A valine on a strand of the target, a DinB family protein from Gemmatimonadota, offered a small hydrophobic surface beside a loop of glycine, alanine and serine. The starting nanobody was modelled over this patch. All structures and outcomes described here were computational predictions, and none came from an assay.

Target sequence: MSRPDPSEHAAYYSRYIDLVPEGDVPRTLATQMDETQALLASVPPDRETYRYAPGKWSIRQVVGHLIDTERVFAFRSLWFARAAGSALPSMEQNEWAEVSNAGSRALTELRDEWAALRRDTVAMLRGFDDEAWTCTGVASDSPISVRACAWIIAGHELWHRRGLVRDYGVG

Starting nanobody sequence: QVQLQESGGGLVQPGGSLRLSCAASGSTLIPKFMGWYRQPPGKQREWVATITKNKKEFYADSVKGRFAISRDNAKNTVYLQMNDLKPEDTAVYYCNARARKYMSWGQGTQVTVSS

The two are predicted to dock like this:
């Protein structure tokens, strides 16, 4: 499956999509999860609640956000693959992080949840035929294709992984 | 598979108006989404506006307030009313639609805004 055309998503998402190598996105997502899990396994228990500056998320909250975002984009991909005719709402990530319990959940619990979610995401994406991948709907007041959703999941994870290494000292 | 035919493009002066039409045929189903995209000279294709089957409208920031998308479900036709046109609106305008499994695209209609 080829990289989405820029017209298949809001310009903002290019920052994530551009990080993803060309290739089979379901396979990329499976391989990426192994790498990200290995990175998170290096986080000592007393560092899981670390924030590198006031107002920034803890490591737990970053992972919770990654889980939430994958669920949202996986659902968007399903919705548009099935030719659903309704536009989907935006995700208010800061409000979601505020009301989430991710910061009070152990990182091992979050990691287990995310690994299970990733297996489900990959299985769903592998079930799409070639025509489904280029189907487009509206989410967050902008067009988005099924394949753009998949590439955003991969790239958004890579973006935050870079931040975890750079700003939180993970790994 | 839905077939799409655009019409209504042309040459217009800045500040002027044009109305584009796109008729869908080849299916009895009312398309779930119909929309307009454009490709300016030497640039990548960009989204302009989308309208759902229930006539909810979405616009790119660059055209919000100047362009109005509408649809006639009985005729399976989508329209784009373009007002206060600017030179940067010069592009080939494409419609798209999805009624069932596949997305369909028109061949495009040229809009030129020249001083």

Residues were numbered sequentially along each chain, not by an antibody scheme. The valine, target V138, met binder F33 in CDR1 and T50 and F58 in CDR2. CDR3 reached target F80, A81, A83, D129, E131 and C135, while the framework rested against target P6, S7, S142 and P143. Each step mutated the baseline, the best design up to that point, and was compared with it.

## Step 1: F33S and F58N

Together, F33S and F58N were predicted to impair binding. Binder F33 had lain against target G85, G137 and V138, and binder F58 against target A87, V138 and D141. The variant could not be placed reliably. Exchanging both rings for small polar groups probably removed useful packing, although their effects could not be separated.

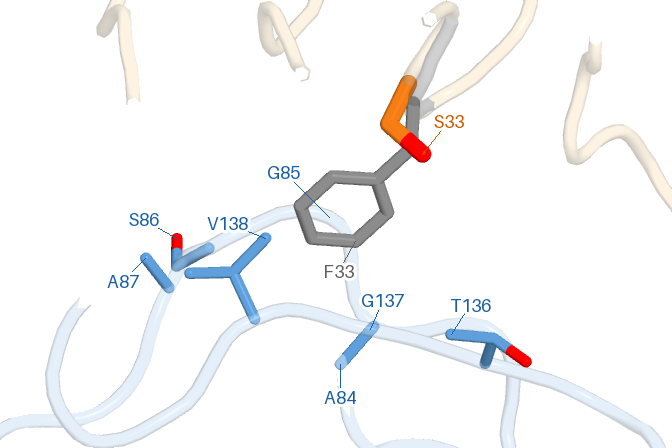
F33S overlaid on the earlier pose, with the old side chain gray, the new one orange and target residues, including G85, G137 and V138, blue. In every panel, a dashed line is a polar contact in that particular model; the text follows the consensus of the predictions, so the two can differ.

## Step 2: F58W

F58W alone ranked worse than the baseline. The binder's phenylalanine had fitted against target A87, V138 and D141, whereas tryptophan gave no dependable model of the complex. The larger ring may have been difficult to accommodate in this background.

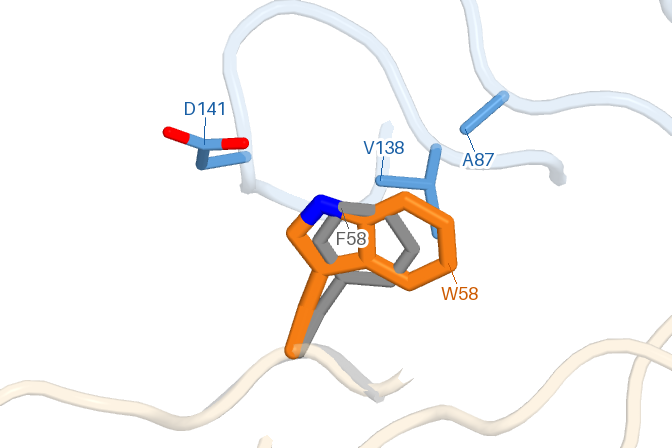
F58W overlaid on the earlier pose, beside target A87, V138 and D141.

## Step 3: R98Q

R98Q, in CDR3, was predicted to improve binding and was carried forward. The arginine had hydrogen-bonded to the backbone of target F80 and A81 and touched A83 and C135. Glutamine lay against target C135 and T136 and bonded to the T136 backbone, while binder M103 shifted from target C135 to T136. A shorter, neutral amide apparently suited the backbone groups of this strand.

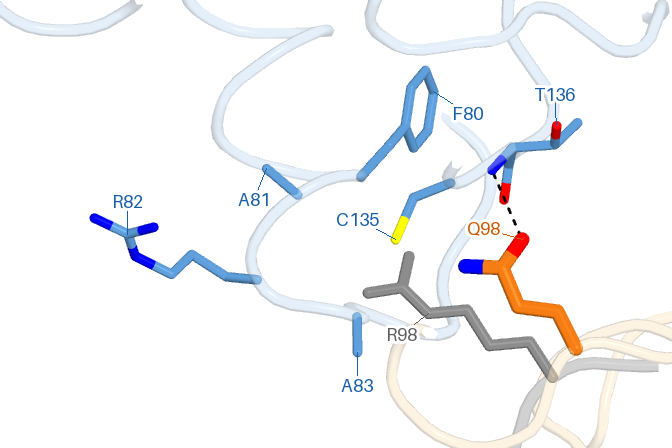
R98Q among target F80, A81, A83, C135 and T136.

## Step 4: T52Y

The predicted effect of T52Y, in CDR2, was positive, and the variant became the baseline. Threonine had only grazed target G85. Tyrosine spread across target G85, S86, A87 and V138 and hydrogen-bonded to the V138 backbone, plausibly filling space between loop and strand. Binder K32 and F33 also exchanged their contacts with target glycines for contacts with target T136.

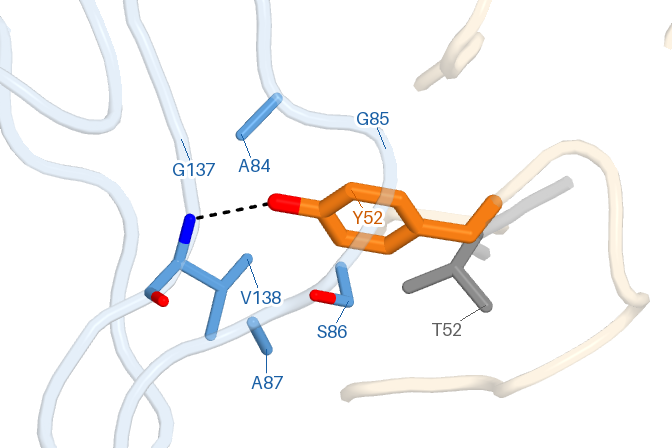
T52Y beside target G85, S86, A87 and V138.

## Step 5: K101R

With K101R in CDR3, the nanobody was predicted to bind more tightly, and the mutation was kept. Both side chains formed a salt bridge with target D129, but lysine leaned on target E131 and arginine on C135. The broader guanidinium group may have suited this acidic patch better. Elsewhere, binder F58 regained contact with target D141, and binder K32 lost its hydrogen bond to target T136.

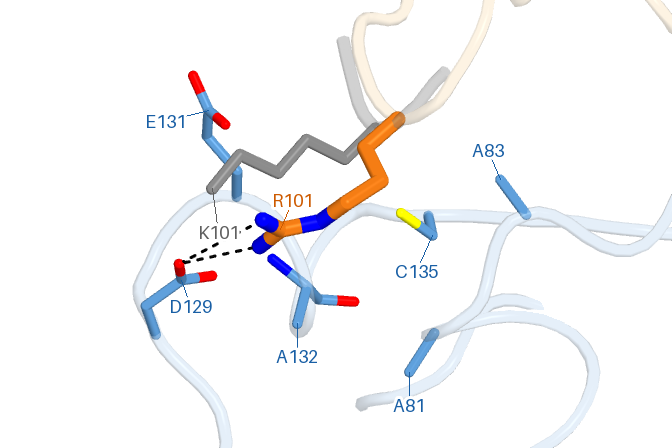
K101R near target D129, E131 and C135.

## Step 6: K32W and R100I

The pairing of K32W in CDR1 with R100I in CDR3 was computed to be strongly unfavorable. Binder K32 had touched target A83 and G85, and tryptophan retained only G85. Binder position 100 merely brushed target A83 in either form. These small differences did not explain so large a decline or show which mutation caused it.

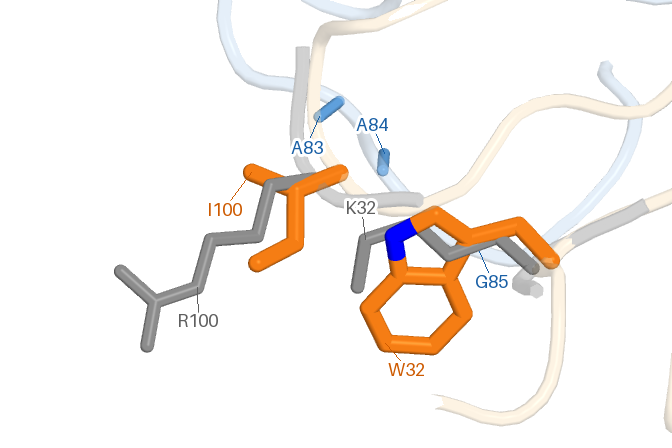
K32W and R100I beside target A83, A84 and G85.

## Step 7: F58G

F58G ranked far worse. Glycine left the binder no side chain to cover target A87, V138 and D141, and the complex could not be modelled with confidence. Lost packing was the likely cause, perhaps compounded by a more flexible backbone.

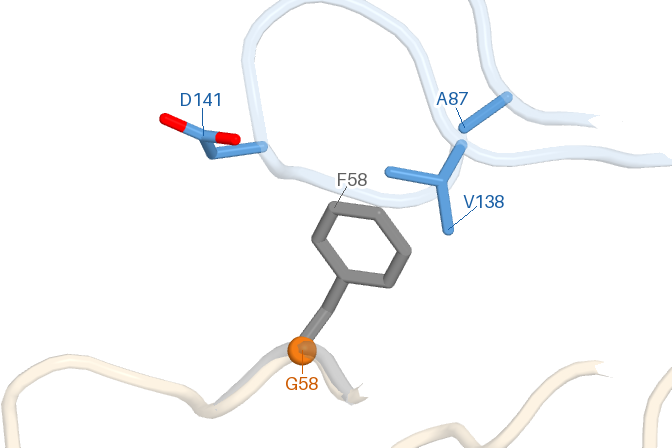
F58G superimposed on the earlier pose, with target A87, V138 and D141.

## Step 8: Y102K

Y102K, in CDR3, was computed to be favorable and joined the baseline. Neither tyrosine nor lysine made more than glancing contact with target E131, so direct contacts did not account for the gain. A positive charge near target D129 and E131 may have added longer-range attraction.

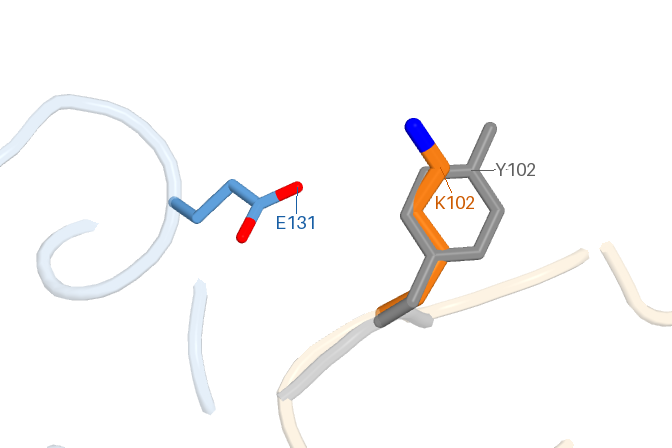
Y102K near target E131.

## Step 9: Y52L

Y52L ranked about the same as the baseline, which kept its tyrosine. Leucine only skimmed target G85, A87 and V138 and lacked the backbone hydrogen bond, and binder T50 lost contact with target V138. The contacts did not explain this tolerance, which suggested that the tyrosine's hydrogen bond was dispensable when a bulky hydrophobic group remained.

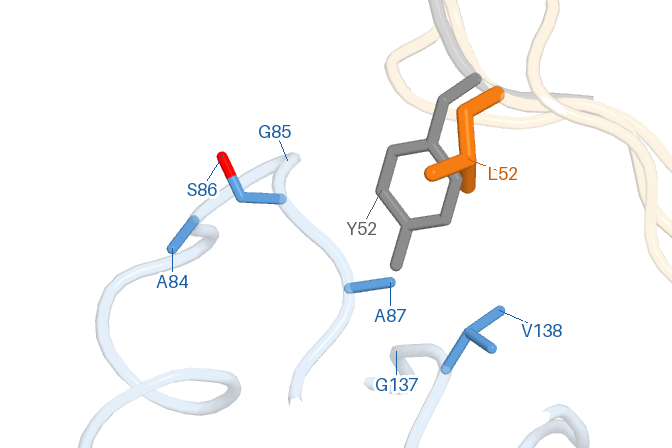
Y52L beside target G85, S86, A87 and V138.

## Step 10: R101N

The R101N variant was predicted to bind more weakly. In the baseline, binder R101 formed salt bridges with target D129 and E131 and rested on C135. Asparagine offered only a hydrogen bond to target E131, presumably lacking the charge and reach that this patch rewarded.

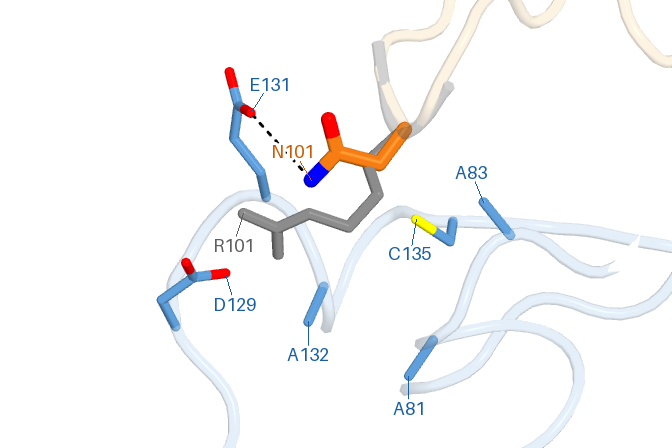
R101N near target D129, E131 and C135.

## Step 11: Q98W

For Q98W, the predicted effect was strongly negative. Binder Q98 had hydrogen-bonded to the backbone of target T136, and no reliable arrangement emerged with tryptophan. A rigid indole probably could neither fit this space nor reproduce the amide's bonding geometry.

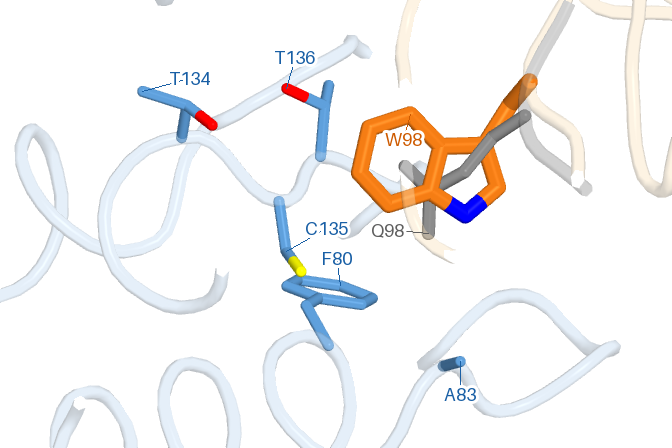
Q98W among target F80, A83, T134, C135 and T136.

## Step 12: F58V

F58V was predicted to impair binding severely. Without the ring that had covered target A87, V138 and D141, the binder's placement became uncertain. Hydrophobicity alone thus seemed insufficient, as a short, branched side chain would span less of this surface.

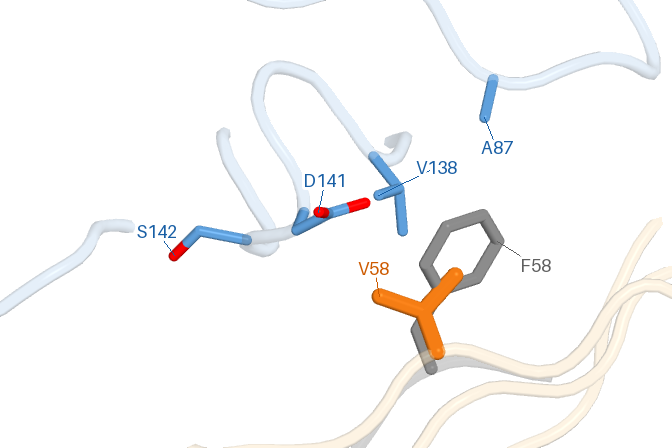
F58V beside target A87, V138, D141 and S142.

## Step 13: Y52D and R101K

The variant combining Y52D and R101K ranked far worse. Aspartate made only marginal contact with target G85, S86 and A87 and lost the bond to V138, while binder F33 moved from target T136 to G85 and G137. Lysine kept the salt bridge to target D129 and touched E131 and C135, but no longer bridged to E131. Both mutations may have contributed, since one placed a charge by a largely nonpolar surface and the other reversed an earlier gain.

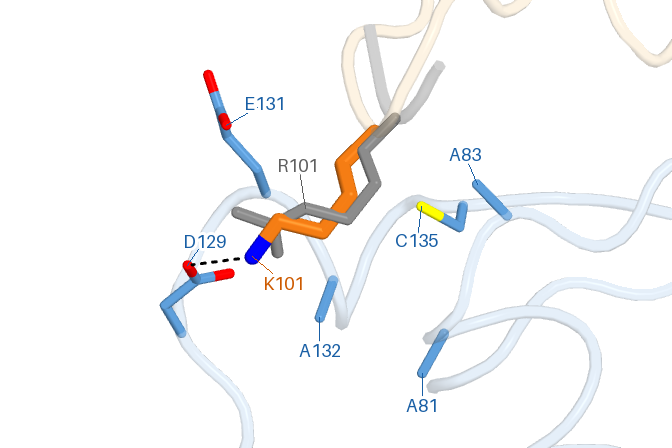
R101K near target D129, E131 and C135.

## Step 14: F33G and F58V

F33G with F58V was computed to be highly unfavorable. Binder F33 had rested on target T136, and binder F58 on target A87, V138 and D141. With both rings gone, no trustworthy complex was obtained. Because F58V had been very damaging alone, the cost of F33G remained unknown.

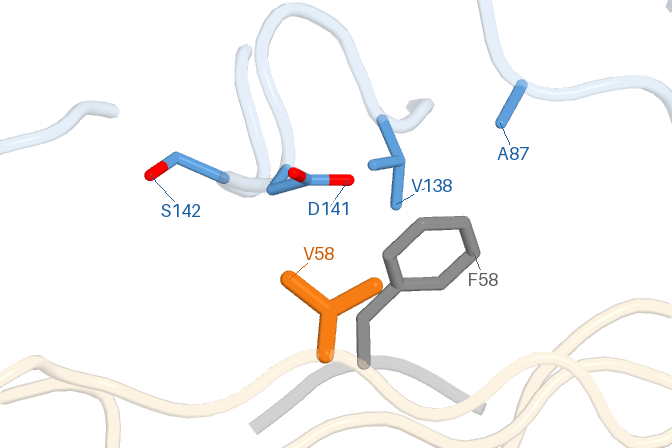
F58V with target A87, V138, D141 and S142.

## Step 15: K32I and F58W

K32I and F58W together were predicted to improve binding, and both were retained. Isoleucine kept contact with target A83 but gave up the lysine's hydrogen bond to its backbone. Tryptophan covered target A87, V138 and D141 and added a hydrogen bond to D141, which phenylalanine could not donate. Binder Q98 also regained contact with target C135.

F58W had ranked worse in step 2, so its effect may have depended on K32I or the intervening mutations. Alternatively, K32I may have supplied the gain, as neither was tested alone on this baseline.

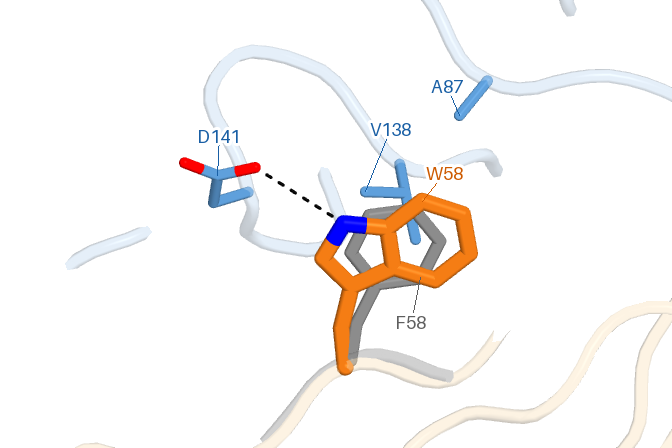
F58W beside target A87, V138 and D141.

## Step 16: F33Q

F33Q had a negative predicted effect. Glutamine replaced the ring's packing against target T136 with a hydrogen bond to its backbone. Binder Q98 meanwhile lost its own bond to that backbone and its contact with target C135, suggesting that the two amides competed for the same part of the strand.

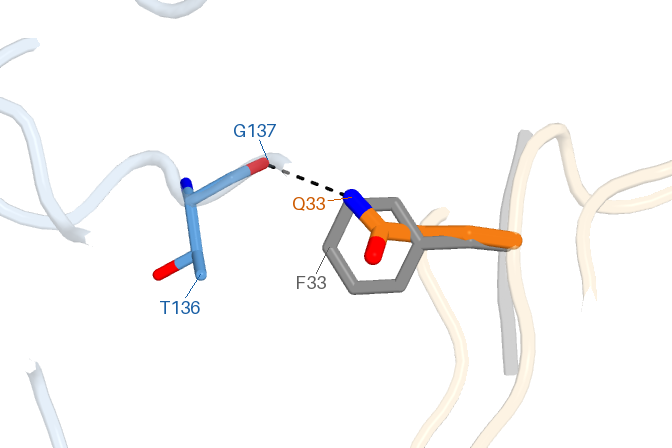
F33Q beside target T136 and G137.

## The resulting interface

The best design came from step 15 and carried K32I, T52Y, F58W, R98Q, K101R and Y102K. It ranked far better than the starting nanobody, and its interface was predicted with confidence.

Final nanobody sequence: QVQLQESGGGLVQPGGSLRLSCAASGSTLIPIFMGWYRQPPGKQREWVATIYKNKKEWYADSVKGRFAISRDNAKNTVYLQMNDLKPEDTAVYYCNAQARRKMSWGQGTQVTVSS

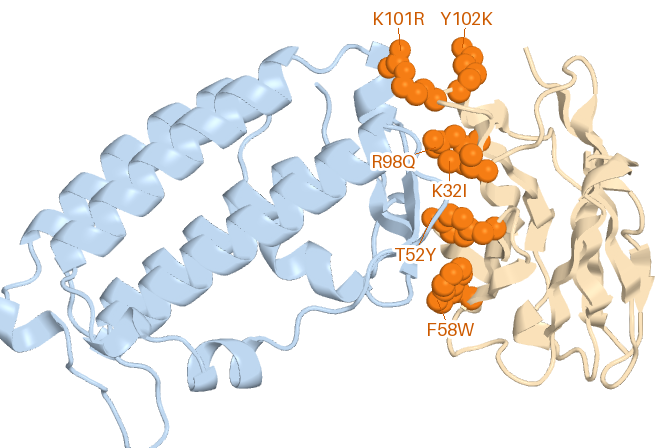
The whole final complex, with the target pale blue, the binder pale orange and side chains that differ from the start shown as orange spheres.

The predictions favored large side chains over target A87 and V138. Binder position 58 called for an aromatic ring, either phenylalanine or, in the final background with I32, tryptophan bonded to target D141. Binder position 52 favored tyrosine, with leucine about equal, and position 33 favored phenylalanine over glutamine. In CDR3, the preferred residues were a glutamine at 98 for the backbone of target T136, an arginine at 101 for target D129 and E131, and a lysine nearby at 102. Binder Y37, Q44, R45, W47 and T50 completed the modelled interface but were never varied.

The predictions argued against small side chains at binder position 58, tryptophan or arginine at 98, and a short neutral residue at 101. They also disfavored Y52D with R101K and K32W with R100I, though the blame within each pair remained unresolved. Overall, they favored a binder that combined aromatic packing around the target's valine, an amide against its strand and positive charge facing target D129 and E131.